The binder, a nanobody, covers a surface of strands and loops on the Immunity protein 40 domain-containing protein from Microcystis, where hydrophobic side chains lie among acidic ones. All structures and binding outcomes described here are computed, not measured.

Target sequence: MLKEQQLFDLYSSYGFTQGEELYLPISHSLNFLQDCQQNELAIIGIEGFIYENGEIIPQLDLIADFSSISTSDWQNYQNICNSAAKNFLLSVNIKDKSMVFNFVILSRYEWENSIYSRFK

Starting nanobody: QVQLVESGGGLVQAGGSLRLSCAASGFTFTYPAEAWYRQAPGKEREWVAAIFLIRGSTRYADSVKGRFTISRDNAKNTVYLQMNSLKPEDTAVYYCNVAQLVNVSSNERYWGQGTQVTVSA

Numbering is sequential along each chain and follows no antibody scheme. Every substitution is made in the binder, and each design is compared with its parent, the best design up to that point.

The design with A to R at position 35 behaves as a severely compromised binder in prediction. A35, in CDR1, only grazes target L60, and with arginine there the binder cannot be placed reliably. The site probably lacks room for a long, charged side chain.

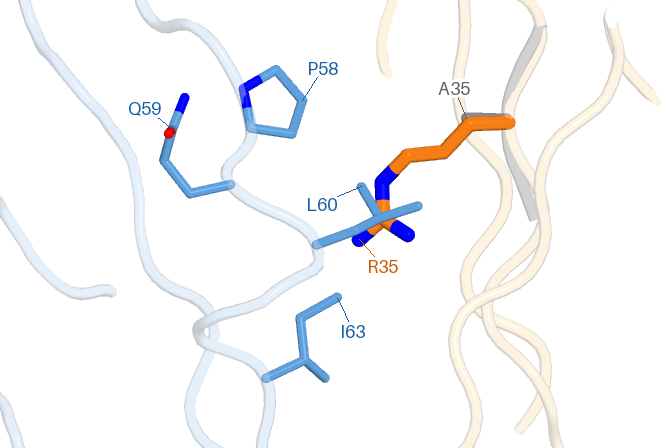
A to R at position 35, overlaid on the parent's pose near target P58, L60 and I63, with the old side chain gray, the new one orange and target residues blue. In every panel, a dashed line is a polar contact in that particular model; the text goes by what most predictions agree on, which may be fewer bonds.

The predicted affinity conferred by R to N at position 59 and S to P at position 105 trails the parent's. In CDR2, R59 forms salt bridges with target E21 and E47, hydrogen-bonds to Y23 and rests on F49, whereas the shorter, neutral asparagine only skims the surface. Proline gives up faint CDR3 contacts with target F88 and S91. Lost charge pairing is a likely cause, although the substitutions are not separated.

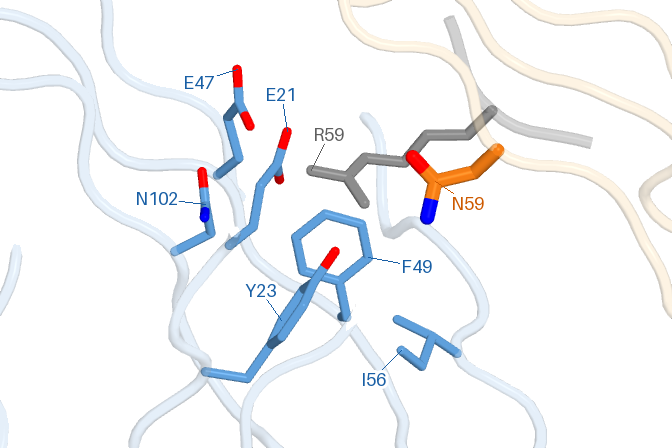
R to N at position 59, beside target E21, Y23, E47 and F49.

With F to I at position 52, R to D at position 55 and S to Y at position 57, the nanobody is expected to bind far worse. In the parent's CDR2, F52 lies against target E47, F49, P58 and I63, R55 meets target V104 and the I105 backbone, and S57 brushes target E47. No dependable pose emerges. Aspartate may be repelled by the acidic surface, but its share is unknown.

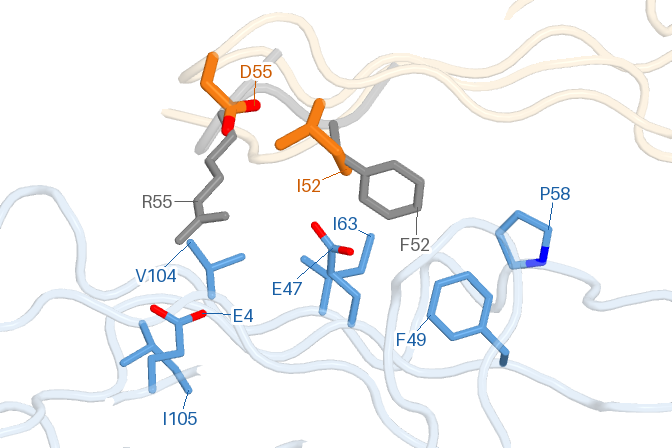
F to I at position 52 and R to D at position 55, overlaid on the parent's pose near target E47, F49 and V104.

The binder bearing R to E at position 109 is predicted to hold the target about as well as the parent, which is retained. Glutamate forfeits this CDR3 arginine's packing on target L60 and salt bridge with D61, while binder A99 gains contact with target I63. The salt bridge appears dispensable in this background.

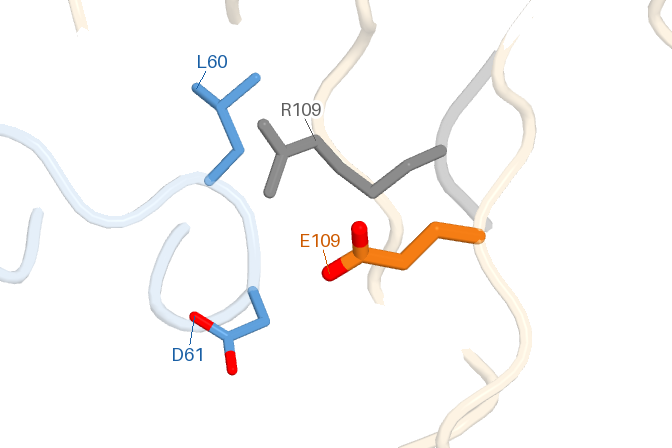
R to E at position 109, beside target L60 and D61.

The design with I to K at position 54 is modelled as a much weaker binder. I54 of CDR2 sits against target I44, D65 and V104, and lysine leaves the binding mode uncertain. Despite the nearby acid, this site seems to need a nonpolar side chain.

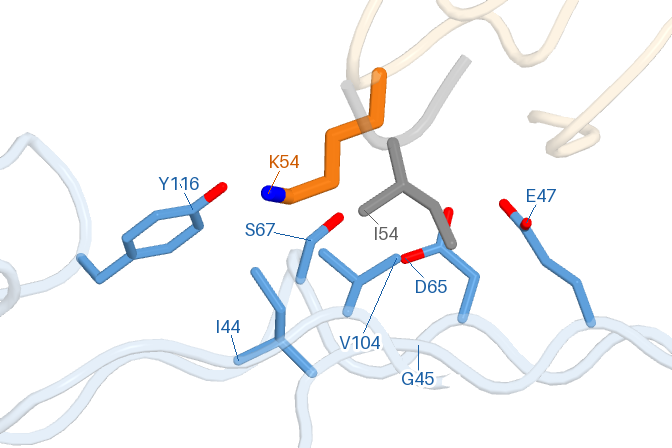
I to K at position 54, overlaid on the parent's pose near target I44, D65 and V104.

The computed affinity with R to K at position 55 exceeds the parent's. Lysine keeps the contact with target V104 and trades a hydrogen bond to the I105 backbone for a salt bridge with E21. That pairing plausibly outweighs the contacts lost by binder I54 and N107. This design becomes the parent.

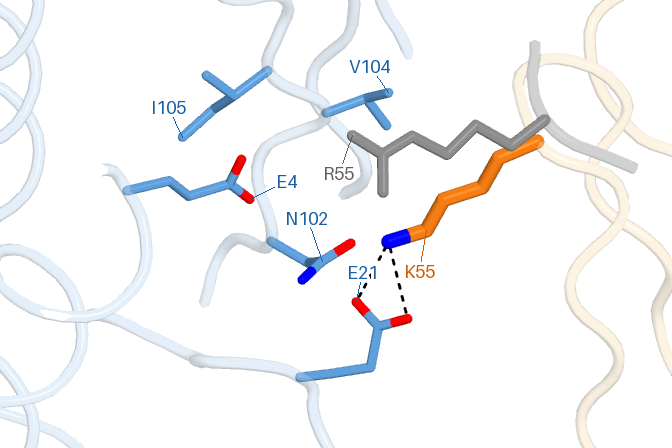
R to K at position 55, beside target E21, V104 and I105.

With A to K at position 33 and S to A at position 106, predicted binding is far poorer. A33 in CDR1 rests on target L60, and S106 in CDR3 hydrogen-bonds to the target backbone at L60 and I63. The design has no reliable placement, perhaps because lysine crowds a hydrophobic contact, the serine hydroxyl is missed, or both.

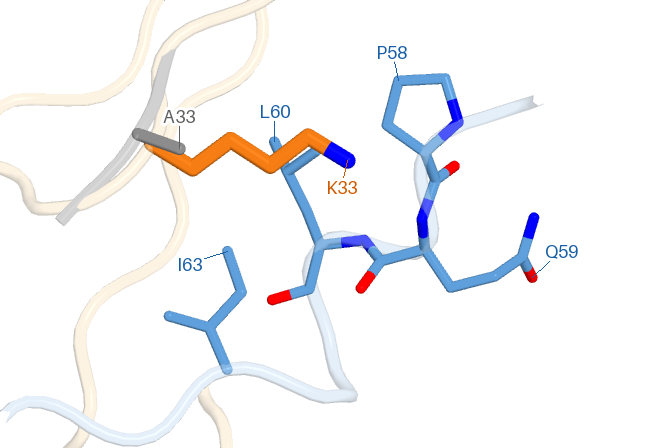
A to K at position 33, overlaid on the parent's pose near target L60 and I63.

The binder bearing T to R at position 30, P to V at position 32 and N to V at position 107 is predicted to stick better than the parent. Neither T30 nor N107 has a persistent contact in the parent. R30 in CDR1 now forms a salt bridge with target D65, despite lying near target K120, and V107 in CDR3 packs against target D61 and I63. V32 keeps proline's contact with target I63, while binder R59 and R109 regain salt bridges with target E47 and D61, respectively. No single substitution can be credited, and all three carry forward.

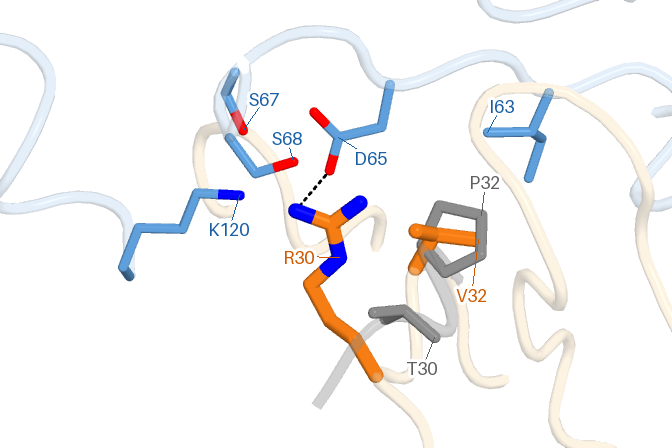
T to R at position 30 and P to V at position 32, beside target I63, D65 and K120.

The design combining V to K at position 32, F to E at position 52 and N to L at position 97 is computed to be a greatly impaired binder. In the parent, V32 and F52 both cover target I63, F52 also meets E47, F49 and P58, and N97 in CDR3 grazes target L60. The new pose is uncertain. Charges probably suit this largely nonpolar patch badly, especially a glutamate near target E47.

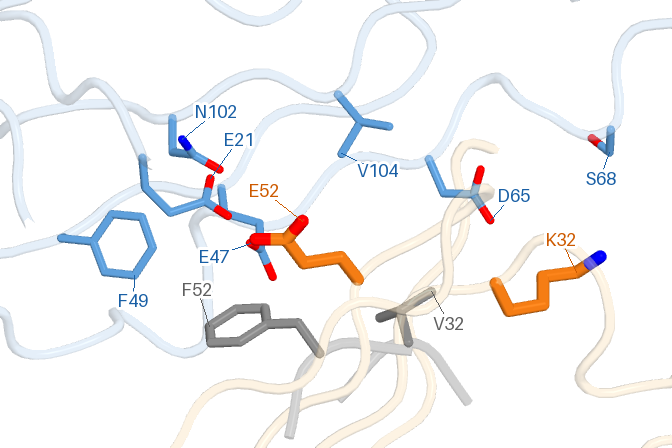
F to E at position 52 and V to K at position 32, with target E21, E47, F49 and D65.

The modelled affinity conferred by N to D at position 97 and V to K at position 107 falls below the parent's. Aspartate, like asparagine, only brushes target L60. Lysine loses valine's packing on target D61 and I63 without pairing with the acid, and binder R109 loses its salt bridge. The contacts point toward position 107, although a cost from aspartate is not excluded.

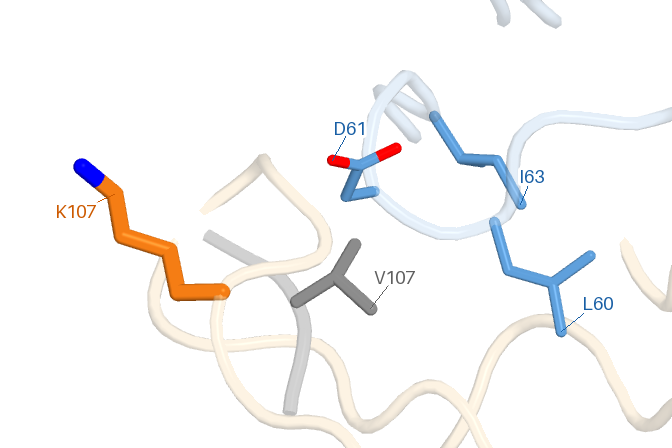
V to K at position 107, beside target L60, D61 and I63.

With A to G at position 33, the nanobody is expected to bind much less well. Removing the methyl group removes this residue's contact with target L60. That small change hardly explains so large a drop, and glycine's flexibility may also loosen CDR1.

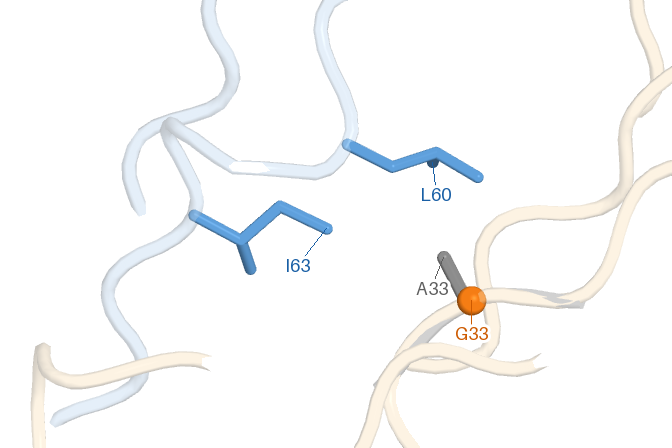
A to G at position 33, beside target L60 and I63.

The binder bearing F to L at position 52 and I to L at position 54 is predicted to grip the target better than the parent. L52 retains target F49 and P58 but releases E47 and I63. L54 takes up both, adds target G45 and I46, and keeps D65 and V104. Between them, binder L53 gains a backbone hydrogen bond to target E47 and packing on I63. CDR2 seems to seat more closely, offsetting the salt bridges lost from binder R30 to target D65 and from binder R59 to target E47. Both leucines pass into the new parent.

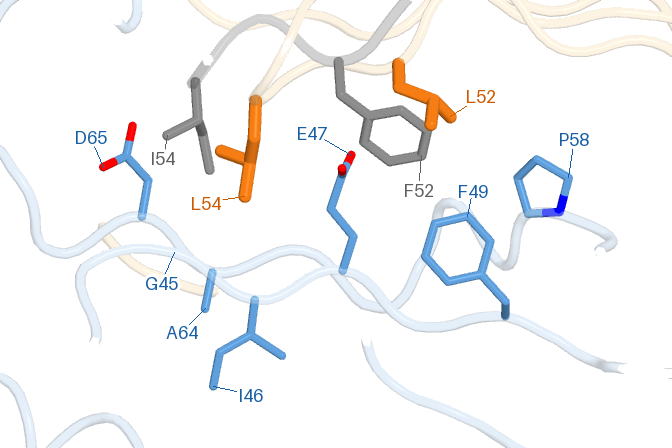
I to L at position 54 and F to L at position 52, beside target G45, I46, E47, F49 and P58.

The design with A to V at position 33 and L to Y at position 101 behaves as a far poorer binder in prediction. Valine adds target I63 to its L60 contact, and the CDR3 tyrosine adds target A64 to I63 and D65. However, the pose shifts, binder L53 loses its contacts, and L54 leaves target I46. The added bulk may lever CDR2 out of place.

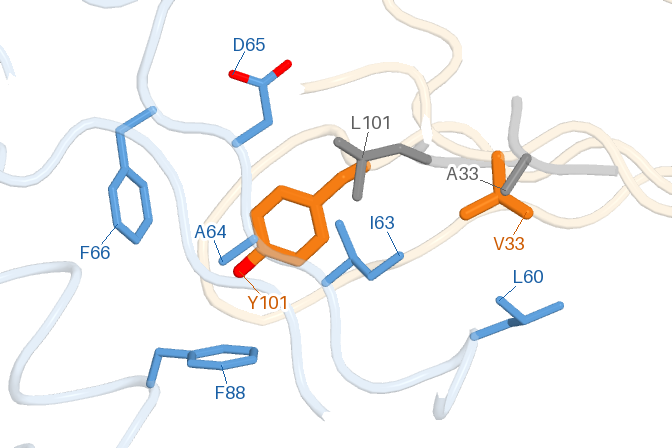
L to Y at position 101 and A to V at position 33, beside target L60, I63, A64 and D65.

The predicted affinity with L to N at position 54, L to V at position 101 and R to K at position 109 lags far behind the parent's. N54 loses target I46, I63 and D65, V101 no longer reaches target D65, and K109 keeps only a glancing contact with target D61. Because position 109 tolerates glutamate in an earlier parent, reduced packing at 54 and 101 is the likelier cause.

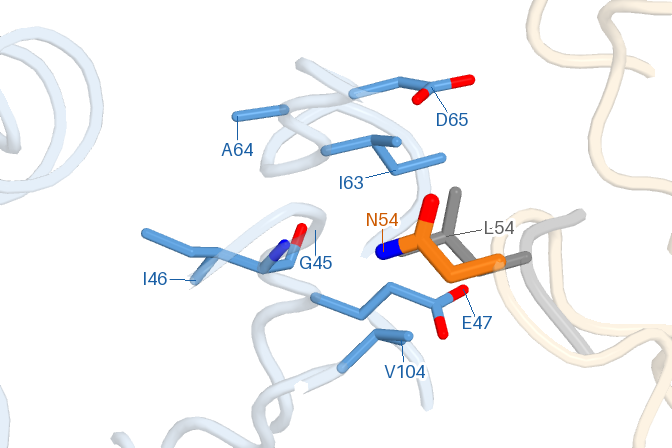
L to N at position 54, beside target G45, I46, E47, I63 and D65.

With L to K at position 54 and A to F at position 99, computed binding is much worse. L54 has broad contacts in the parent, and A99 in CDR3 touches target L60, but the new design finds no trustworthy pose. Lysine is the stronger suspect, given its earlier effect alone at this position.

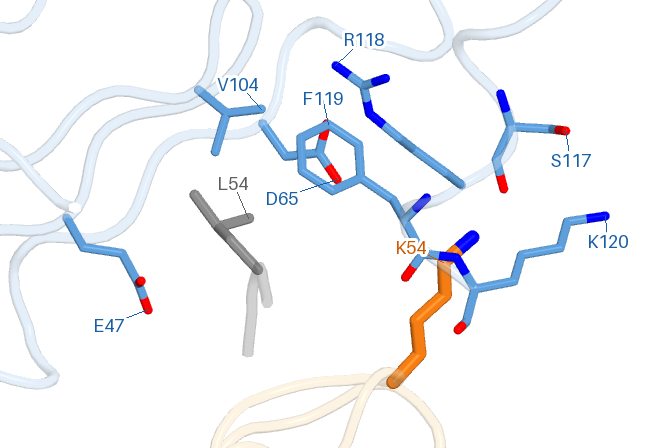
L to K at position 54, overlaid on the parent's pose near target E47, D65 and V104.

The binder bearing L to R at position 53, A to F at position 99 and S to N at position 105 is predicted to adhere less well than the parent. R53 loses the backbone hydrogen bond to target E47 and the packing on I63. F99 still rests on target L60, and N105 keeps target F88 but loses A64. Binder R59 also parts from target E21, suggesting a disturbed CDR2, although any of the substitutions could contribute.

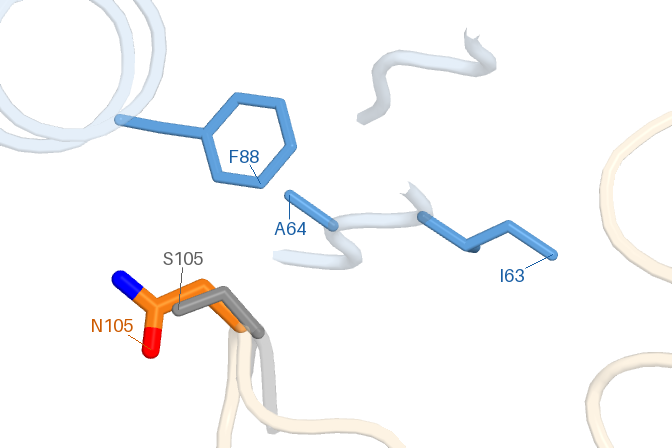
S to N at position 105, beside target I63, A64 and F88.

The best design overall carries R30, V32, L52, L54, K55 and V107. It is predicted to bind far better than the starting nanobody, and its interface is modelled with confidence.

Final sequence: QVQLVESGGGLVQAGGSLRLSCAASGFTFRYVAEAWYRQAPGKEREWVAAILLLKGSTRYADSVKGRFTISRDNAKNTVYLQMNSLKPEDTAVYYCNVAQLVNVSSVERYWGQGTQVTVSA

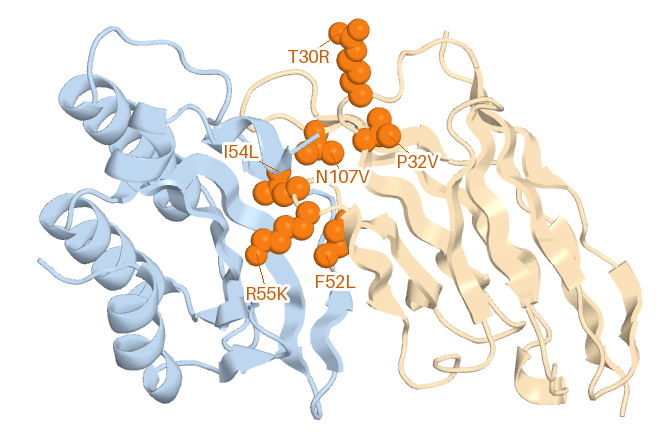
The final complex, with the target pale blue, the binder pale orange and side chains that differ from the start as orange spheres.

The predictions favor a closely fitted nonpolar center with positive charges at its edge. In CDR2, leucines at 52, 53 and 54 together cover target G45 to E47, F49, P58, I63 and V104. Binder K55 and R59 pair with target E21, and R59 also hydrogen-bonds to target Y23. Target L60 is best met by alanine at 33, with alanine also preferred over arginine at 35. In CDR3, aliphatic residues at 101 and 107 suit the stretch around target I63, while the salt bridge from position 109 appears less important. Framework W47 and D62 also contact the target but remain untested.

The changes to avoid are lysine at 54, glycine at 33 and arginine at 35, each strongly disfavored alone. Combined substitutions also argue against charged or polar residues at 52 to 54, extra bulk at 33 and 101, lysine at 107, and loss of positive charge at 55 or 59. Although the surface is acidic, the predictions favor a basic side chain only where it reaches an acid without displacing hydrophobic packing.